Biochemist: The target is a PadR N-terminal domain-containing transcription regulator. How does a nanobody fit a site that mixes acidic, basic and nonpolar side chains across helices and loops?

The target sequence: MIPLARLTPATVDVLRVLLDDGASVWGMLVIKRTGRPAGSVYPILERLEGAGWVASSWEPDTDRSGPRRRLYELTGDGAQAARSAVERFDAAALAKAPKTAKRPTAAAVRLSGAEARA

The starting nanobody: QVQLVESGGGVVQPGRSLRLSCAASGFTSSWSISGWYRQAPGKQRELVASIFDSSGNTNYADSVKGRFTISRDNSKNTMYLQMNSLKPEDTAVYYCAKLVVPRPGLRRLYWGQGTQVTVSS

Here is the predicted structure of the unmutated complex.
């Protein structure tokens, strides 16, 4: 299995979907869950598969109307690598939290999400 | 409703210890990392320590390694910061924080109100 050379926010979003489901998932579900376009998601899945993090297969029931769905799942080593990668990304994001957080009321501080309102 | 409530701050002499607590409630995300920040007057807020809620892996700022320990009690949904060998430069407001990812592409950072730690020389 090959380490991923670059860890982008889009790649992390894909990895979380794969980790959360714990089973094989349809590429369209990954697009839906991440909210990222197919032109971003499918190249990420291809890179993950080429690096040995992900394996794909075709859905077993081909009698259904429409094209067969390509399913993706983390490999055993890929699941370990994905958890590690997501943790490193979240630690870096936590360390980079806004340096000049707005001065909210006590209630806003307790309920504050991302600093979109600042 | 989500809440983070800090306690345990105070005024201590250099070399002494304090333990900060952060009780969390209302969080349902499977993806989260908890941590402690501090902000001294006129300085930027800095991350002091963090702990991954699922793996328990920890990280520390270099300035506190070996003196501070972050931990969790999962049965109480409470995070702690044990601060040993306190120095005047540790004087700051300490905030507990939780970064959650309710769904991919969405990150929310929650803060407590903060608790003052003063190390008087």
């Amino acid at each position: 299995m090959i380490p991923l050379a670059r860890l982008t926010p889009a790649t992390v979003d894909v990895l979380r979907v794969l980790l959360d489901d714990g089973a094989s998932v349809w590429g369209m579900l990954v697009i839906k869950r991440t909210g990222r376009p197919a032109g971003s998601v499918y190249p990420i899945l291809e890179r993950l598969e080429g690096a040995g993090w992900v394996a794909s297969s075709w859905e077993p029931d081909t009698d259904r109307s429409g094209p067969r769905r390509r399913l993706y799942e983390l490999t055993g080593d890929g699941a370990q690598a994905a958890r590690s990668a997501v943790e490193r990304f979240d630690a870096a994001a936590l360390a980079k939290a806004p340096k000049t957080a707005k001065r909210p009321t006590a209630a806003a501080v307790r309920l504050s999400g991302a600093e979109a309102r600042a | 409703q989500v809440q983070l409530v800090e306690s345990g701050g105070g005024v201590v002499q250099p070399g002494r210890s304090l333990r900060l607590s952060c009780a969390a409630s209302g969080f349902t995300s499977s993806w989260s990392i908890s941590g402690w920040y501090r902000q001294a007057p006129g300085k930027q807020r800095e991350l002091v320590a963090s702990i991954f809620d699922s793996s328990g892996n920890t990280n520390y700022a270099d300035s506190v390694k070996g003196r501070f320990t972050i931990s969790r009690d999962n049965s109480k949904n409470t995070m702690y910061l044990q601060m040993n060998s306190l120095k005047p430069e540790d004087t700051a407001v300490y905030y507990c924080a939780k970064l959650v990812v309710p769904r991919p592409g969405l990150r929310r950072l929650y803060w407590g109100q903060g608790t003052q730690v003063t190390v008087s020389s």

Structural biologist: We can compare variants, numbering each chain sequentially rather than by an antibody scheme. All structures and outcomes here are computed, and none is confirmed by experiment.

Biochemist: The first round changes the binder's S to D at position 34 and F to R at position 52. What happens?

Structural biologist: It scores below the start, which remains the parent sequence. S34 in CDR1 grazes target L94, and F52 in CDR2 rests against target E87 and A91. The variant has no reliable pose, so neither change can be singled out.

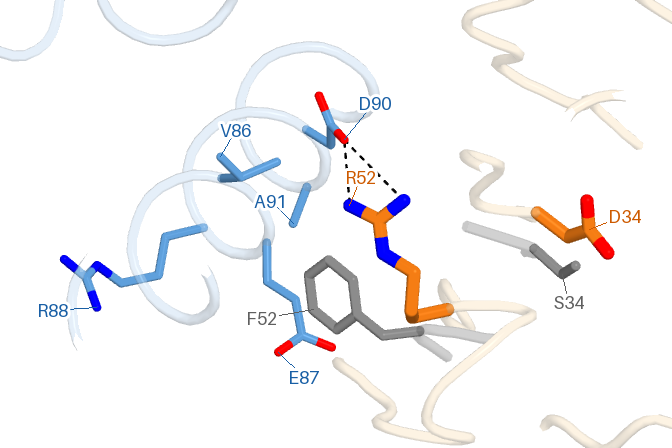
S to D at position 34 and F to R at position 52, with old side chains gray, new ones orange and target residues, including E87 and A91, blue. Each close-up shows one of several predicted models, with close polar atoms joined by dashes; a bond that most other predictions lack is treated as absent in the text.

Biochemist: What about S to R at position 30 with R to I at position 108?

Structural biologist: That scores above the parent sequence and replaces it. Where serine hardly reaches target D20, R30 forms a salt bridge. In CDR3, I108 meets target A108, whereas arginine had no steady partner. Binder R107 also gains a salt bridge to target D90. Either change could be responsible.

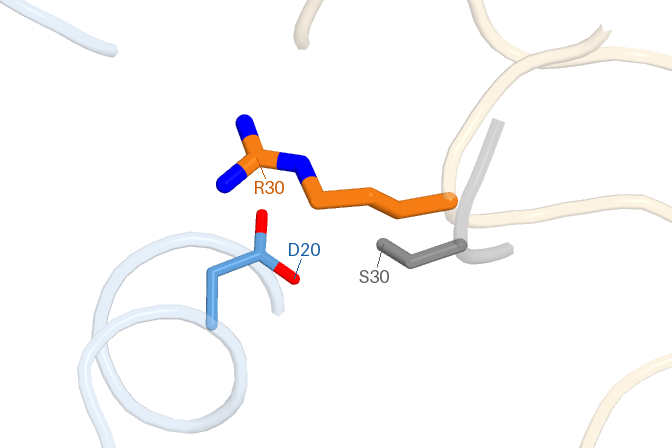
S to R at position 30, with target D20.

Biochemist: And S to I at position 50 with F to H at position 52?

Structural biologist: The score is about level, so neither is kept. Isoleucine turns a glancing contact with target L94 into packing against A91 and L94, while histidine lies against target E87 as phenylalanine does. The added contact brings no evident benefit.

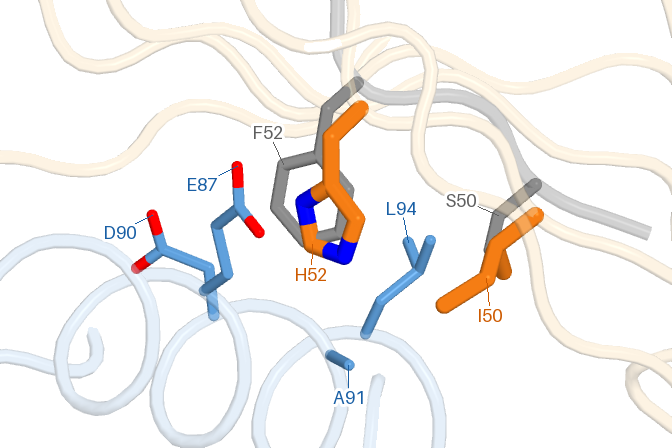
S to I at position 50 and F to H at position 52, with target E87, A91 and L94.

Biochemist: How does S to Y at position 55 fare?

Structural biologist: It scores below the parent sequence and is dropped. Serine hydrogen-bonds to target E87. The tyrosine variant cannot be placed with confidence, but I infer that a small hydroxyl side chain fits here better than a bulky ring.

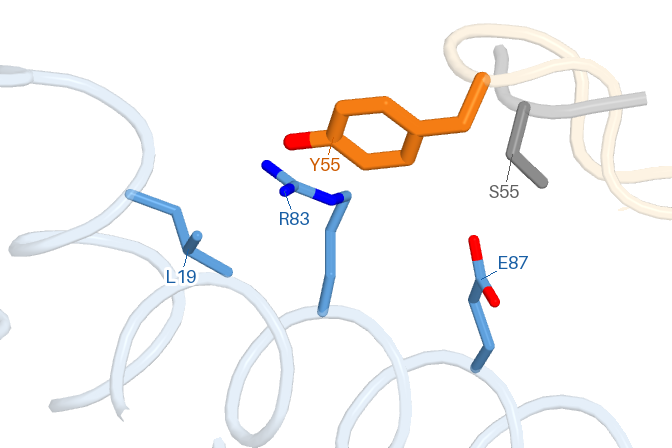
S to Y at position 55, with target L19, R83 and E87.

Biochemist: Take L to R at position 109 and Y to R at position 110.

Structural biologist: They score much the same, and the parent sequence stays. L109 pairs its backbone with target V109 and touches L111; R109 instead bonds to the backbone of target A93 and lies against L94 and A97. Binder position 110 trades packing on target A108 for a brush with T105. The pose shifts, so new contacts may offset lost ones.

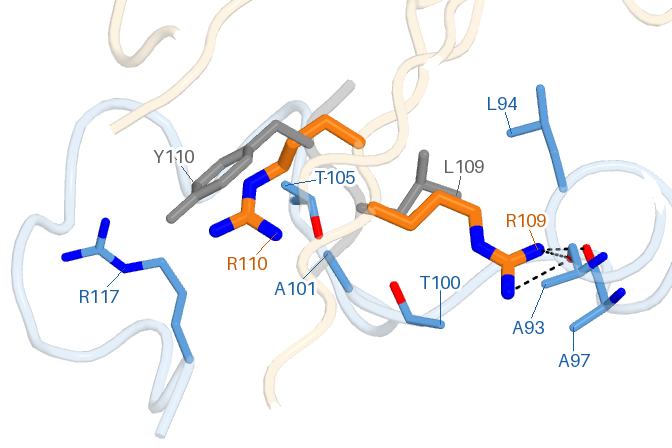
L to R at position 109 and Y to R at position 110, with target A93, L94, A97 and T105.

Biochemist: What of V to K at position 101 with L to E at position 106?

Structural biologist: The pair scores far below the parent sequence and is discarded. V101 contacts target R16, and L106 contacts target R110. Lysine might be repelled by R16, though no dependable pose shows this.

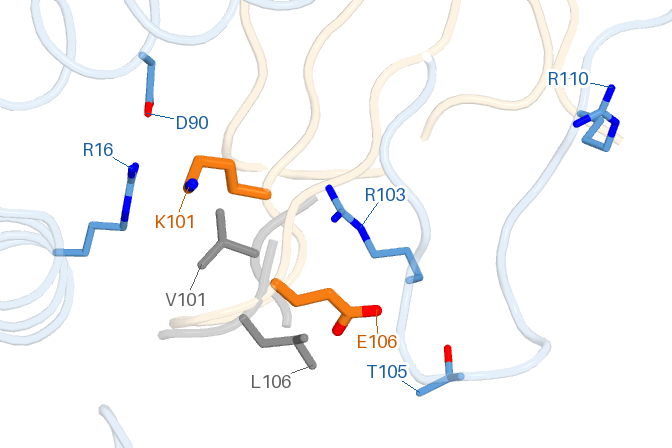
V to K at position 101 and L to E at position 106, with target R16 and R110.

Biochemist: And W to Y at position 31 with P to L at position 104?

Structural biologist: Also far below, so neither carries forward. W31 spans target R16, L19, D20 and V86 and hydrogen-bonds to D20, while binder P104 touches target D13 and T34. The variant's placement is uncertain. Tyrosine may cover too little surface, or losing proline may loosen CDR3.

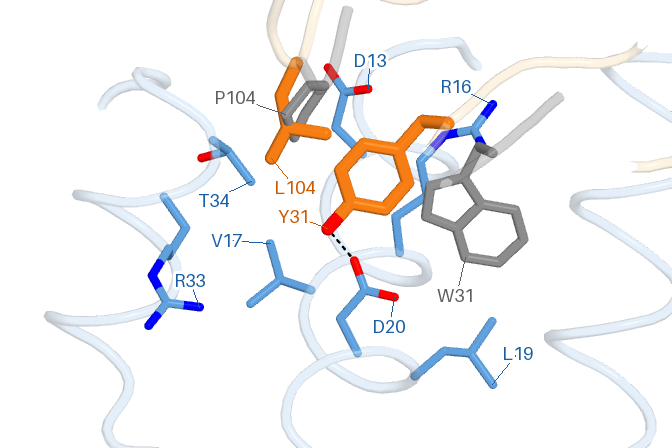
W to Y at position 31 and P to L at position 104, with target D13, R16, D20 and T34.

Biochemist: How about V to Q at position 101 with G to H at position 105?

Structural biologist: This round scores below the parent sequence, which stands. Valine sits against target R16, and the glycine backbone hydrogen-bonds to target D13. The new side chains have no trustworthy positions, leaving the cause open.

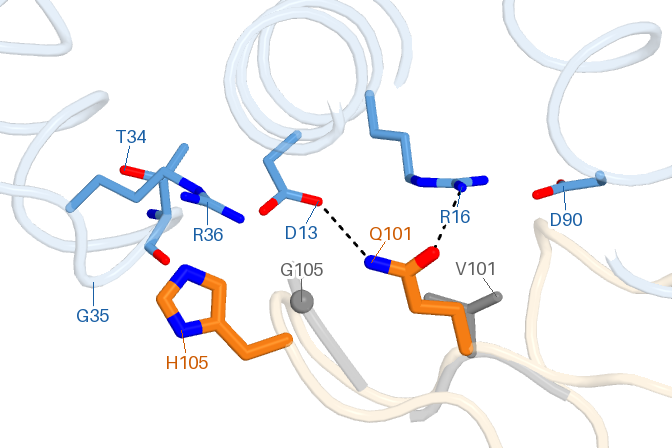
V to Q at position 101 and G to H at position 105, with target D13 and R16.

Biochemist: What does F to K at position 52 do?

Structural biologist: It scores about even and is not kept. Lysine preserves the contact with target E87 and adds a salt bridge to D90, perhaps compensating for the lost ring. Positive charge here therefore seems insufficient to explain the first round.

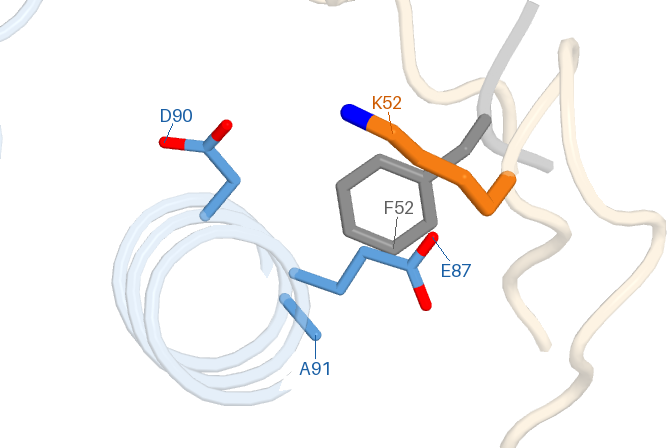
F to K at position 52, with target E87, D90 and A91.

Biochemist: Consider W to E at position 31 with P to R at position 104.

Structural biologist: That scores below the parent sequence and is set aside. No clear pose shows what replaces tryptophan's broad contact or proline's contacts with target D13 and T34. Both rounds replacing these two residues lose ground, suggesting that at least one matters.

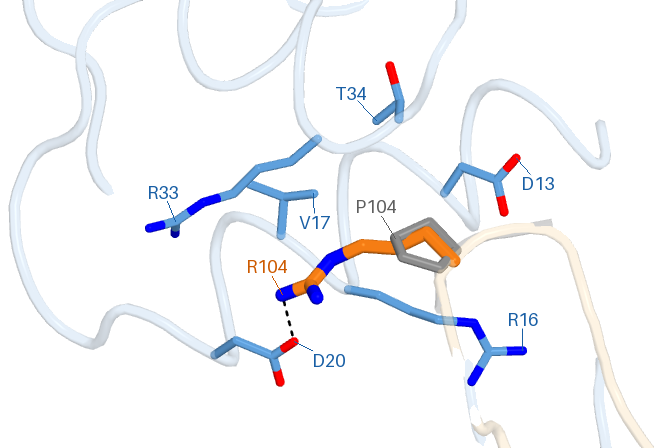
P to R at position 104, with target D13, R33 and T34.

Biochemist: And L to I at position 99 with L to G at position 109?

Structural biologist: The score falls far below, so both leucines stay. They share target L111, with L99 also touching target D90 and L109 making its backbone bond. The variant has no settled pose. Glycine's flexibility or isoleucine's branching could disturb this arrangement.

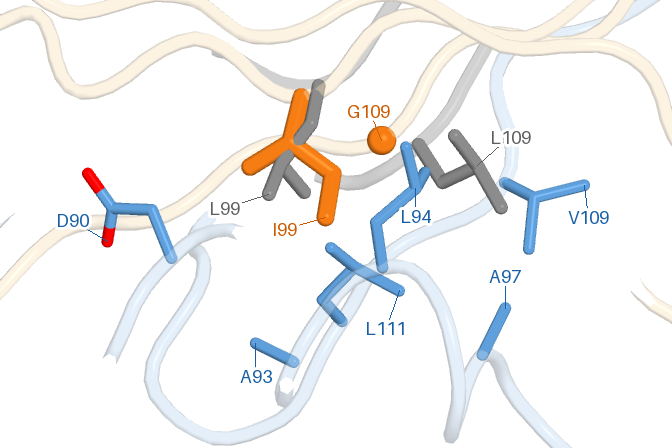
L to I at position 99 and L to G at position 109, with target D90, V109 and L111.

Biochemist: What about G to Y at position 105?

Structural biologist: It scores above the parent sequence and takes its place. Glycine offers a backbone bond to target D13; tyrosine instead lies across target D13, R16, V17 and T34 and hydrogen-bonds to D20. Binder R103 also gains a salt bridge to D20, although binder P104 loses D13. The ring probably fills available space while its hydroxyl suits the acidic rim. The earlier histidine came with another change, so it is no clean comparison.

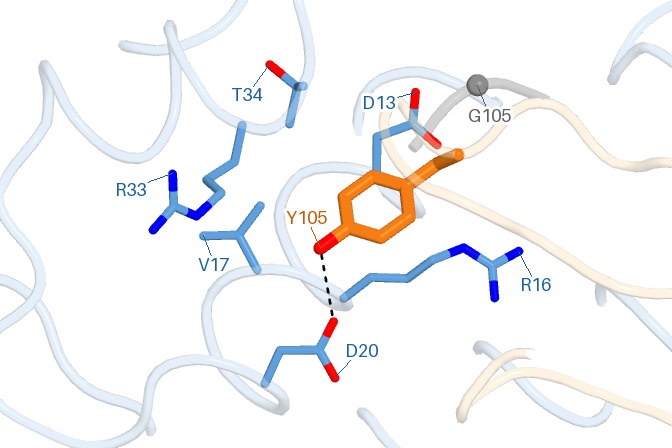
G to Y at position 105, with target D13, R16, V17, D20 and T34.

Biochemist: Then L to R at position 99 with R to A at position 107?

Structural biologist: Together they score above the parent sequence, and both are kept. R99 turns leucine's packing on target D90 into a salt bridge and touches L94, despite the like charge of target R16 nearby. A107 only skims the target loop, giving up arginine's packing on target F89 and L111 and its bonds to the L111 and S112 backbones. The bridge may outweigh those losses, but neither change is tested alone.

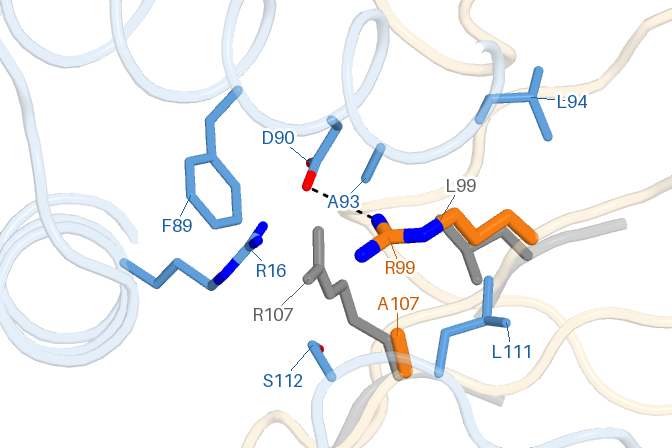
L to R at position 99 and R to A at position 107, with target R16, D90, L94 and L111.

Biochemist: How do I to N at position 33 and I to E at position 108 fare?

Structural biologist: They score far below the parent sequence and are dropped. I33 rests on target A91 and L94, while I108 now only brushes target A108, V109 and R110. No convincing pose emerges, but asparagine plausibly suits that nonpolar helix face poorly.

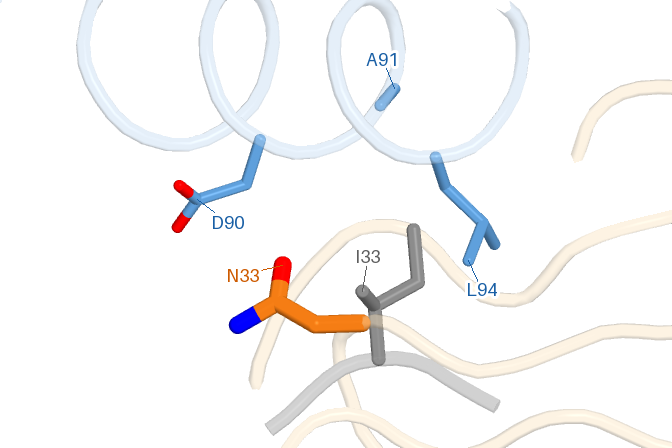
I to N at position 33, laid onto the earlier design's pose, with target D90, A91 and L94.

Biochemist: And R to H at position 103 with L to E at position 109?

Structural biologist: Far below again, leaving the parent sequence in place. Binder R103 bridges to target D20 and D21, and L109 pairs with the target V109 backbone. Mostly neutral histidine would probably forfeit those bridges, though the variant's geometry is unresolved.

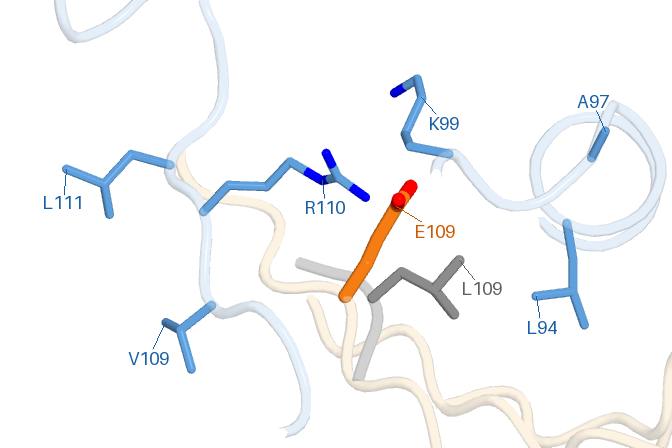
L to E at position 109, with target V109, R110 and L111.

Biochemist: What of I to D at position 108 with Y to G at position 110?

Structural biologist: This scores far below the parent sequence and is not retained. Y110 lies against target A108, which I108 touches lightly. Those modest contacts hardly explain the drop, and without a credible pose, altered CDR3 shape is only a guess.

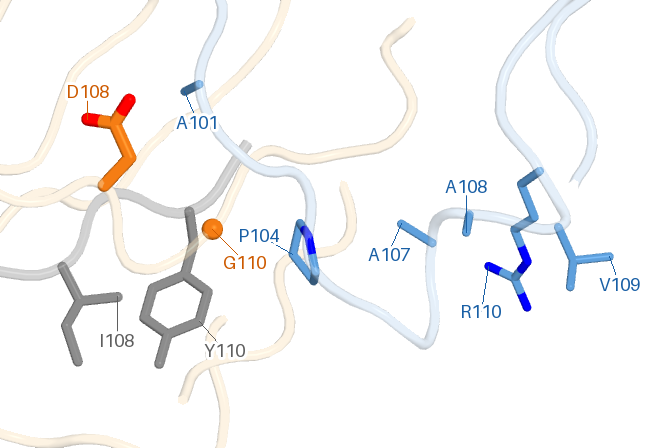
I to D at position 108 and Y to G at position 110, with target A108, V109 and R110.

Biochemist: Which design comes out best overall?

Structural biologist: The one carrying R30, R99, Y105, A107 and I108. It scores far above the start, with moderate confidence in its predicted interface.

Its sequence: QVQLVESGGGVVQPGRSLRLSCAASGFTSRWSISGWYRQAPGKQRELVASIFDSSGNTNYADSVKGRFTISRDNSKNTMYLQMNSLKPEDTAVYYCAKRVVPRPYLAILYWGQGTQVTVSS

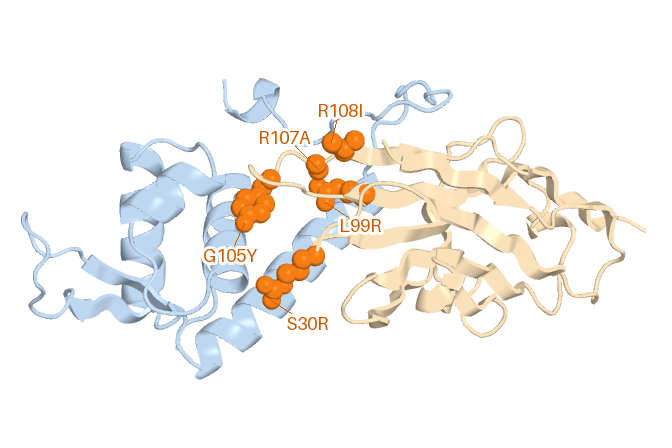
The final complex, with the target pale blue, the binder pale orange and side chains that differ from the start as orange spheres.

Biochemist: So what does this target want from a binder?

Structural biologist: The predictions favor aromatics that can hydrogen-bond, W31 and Y105, around target R16 and D20. They favor arginines facing acids: binder R30 and R103 at target D20, and R99 at target D90. Of the retained changes, only Y105 shows its benefit in isolation.

Binder I33, Y37 and L47 supply hydrophobic cover for target L94, small polar S55 meets target E87, and uncharged V101 sits beside target R16. Position 52 tolerates lysine as well as a ring.

The predictions argue against tyrosine at 55 and, less directly because the changes are paired, against replacing binder W31 and P104, putting polar residues at 33 or 101, or introducing the acids and glycines tried across 108 to 110.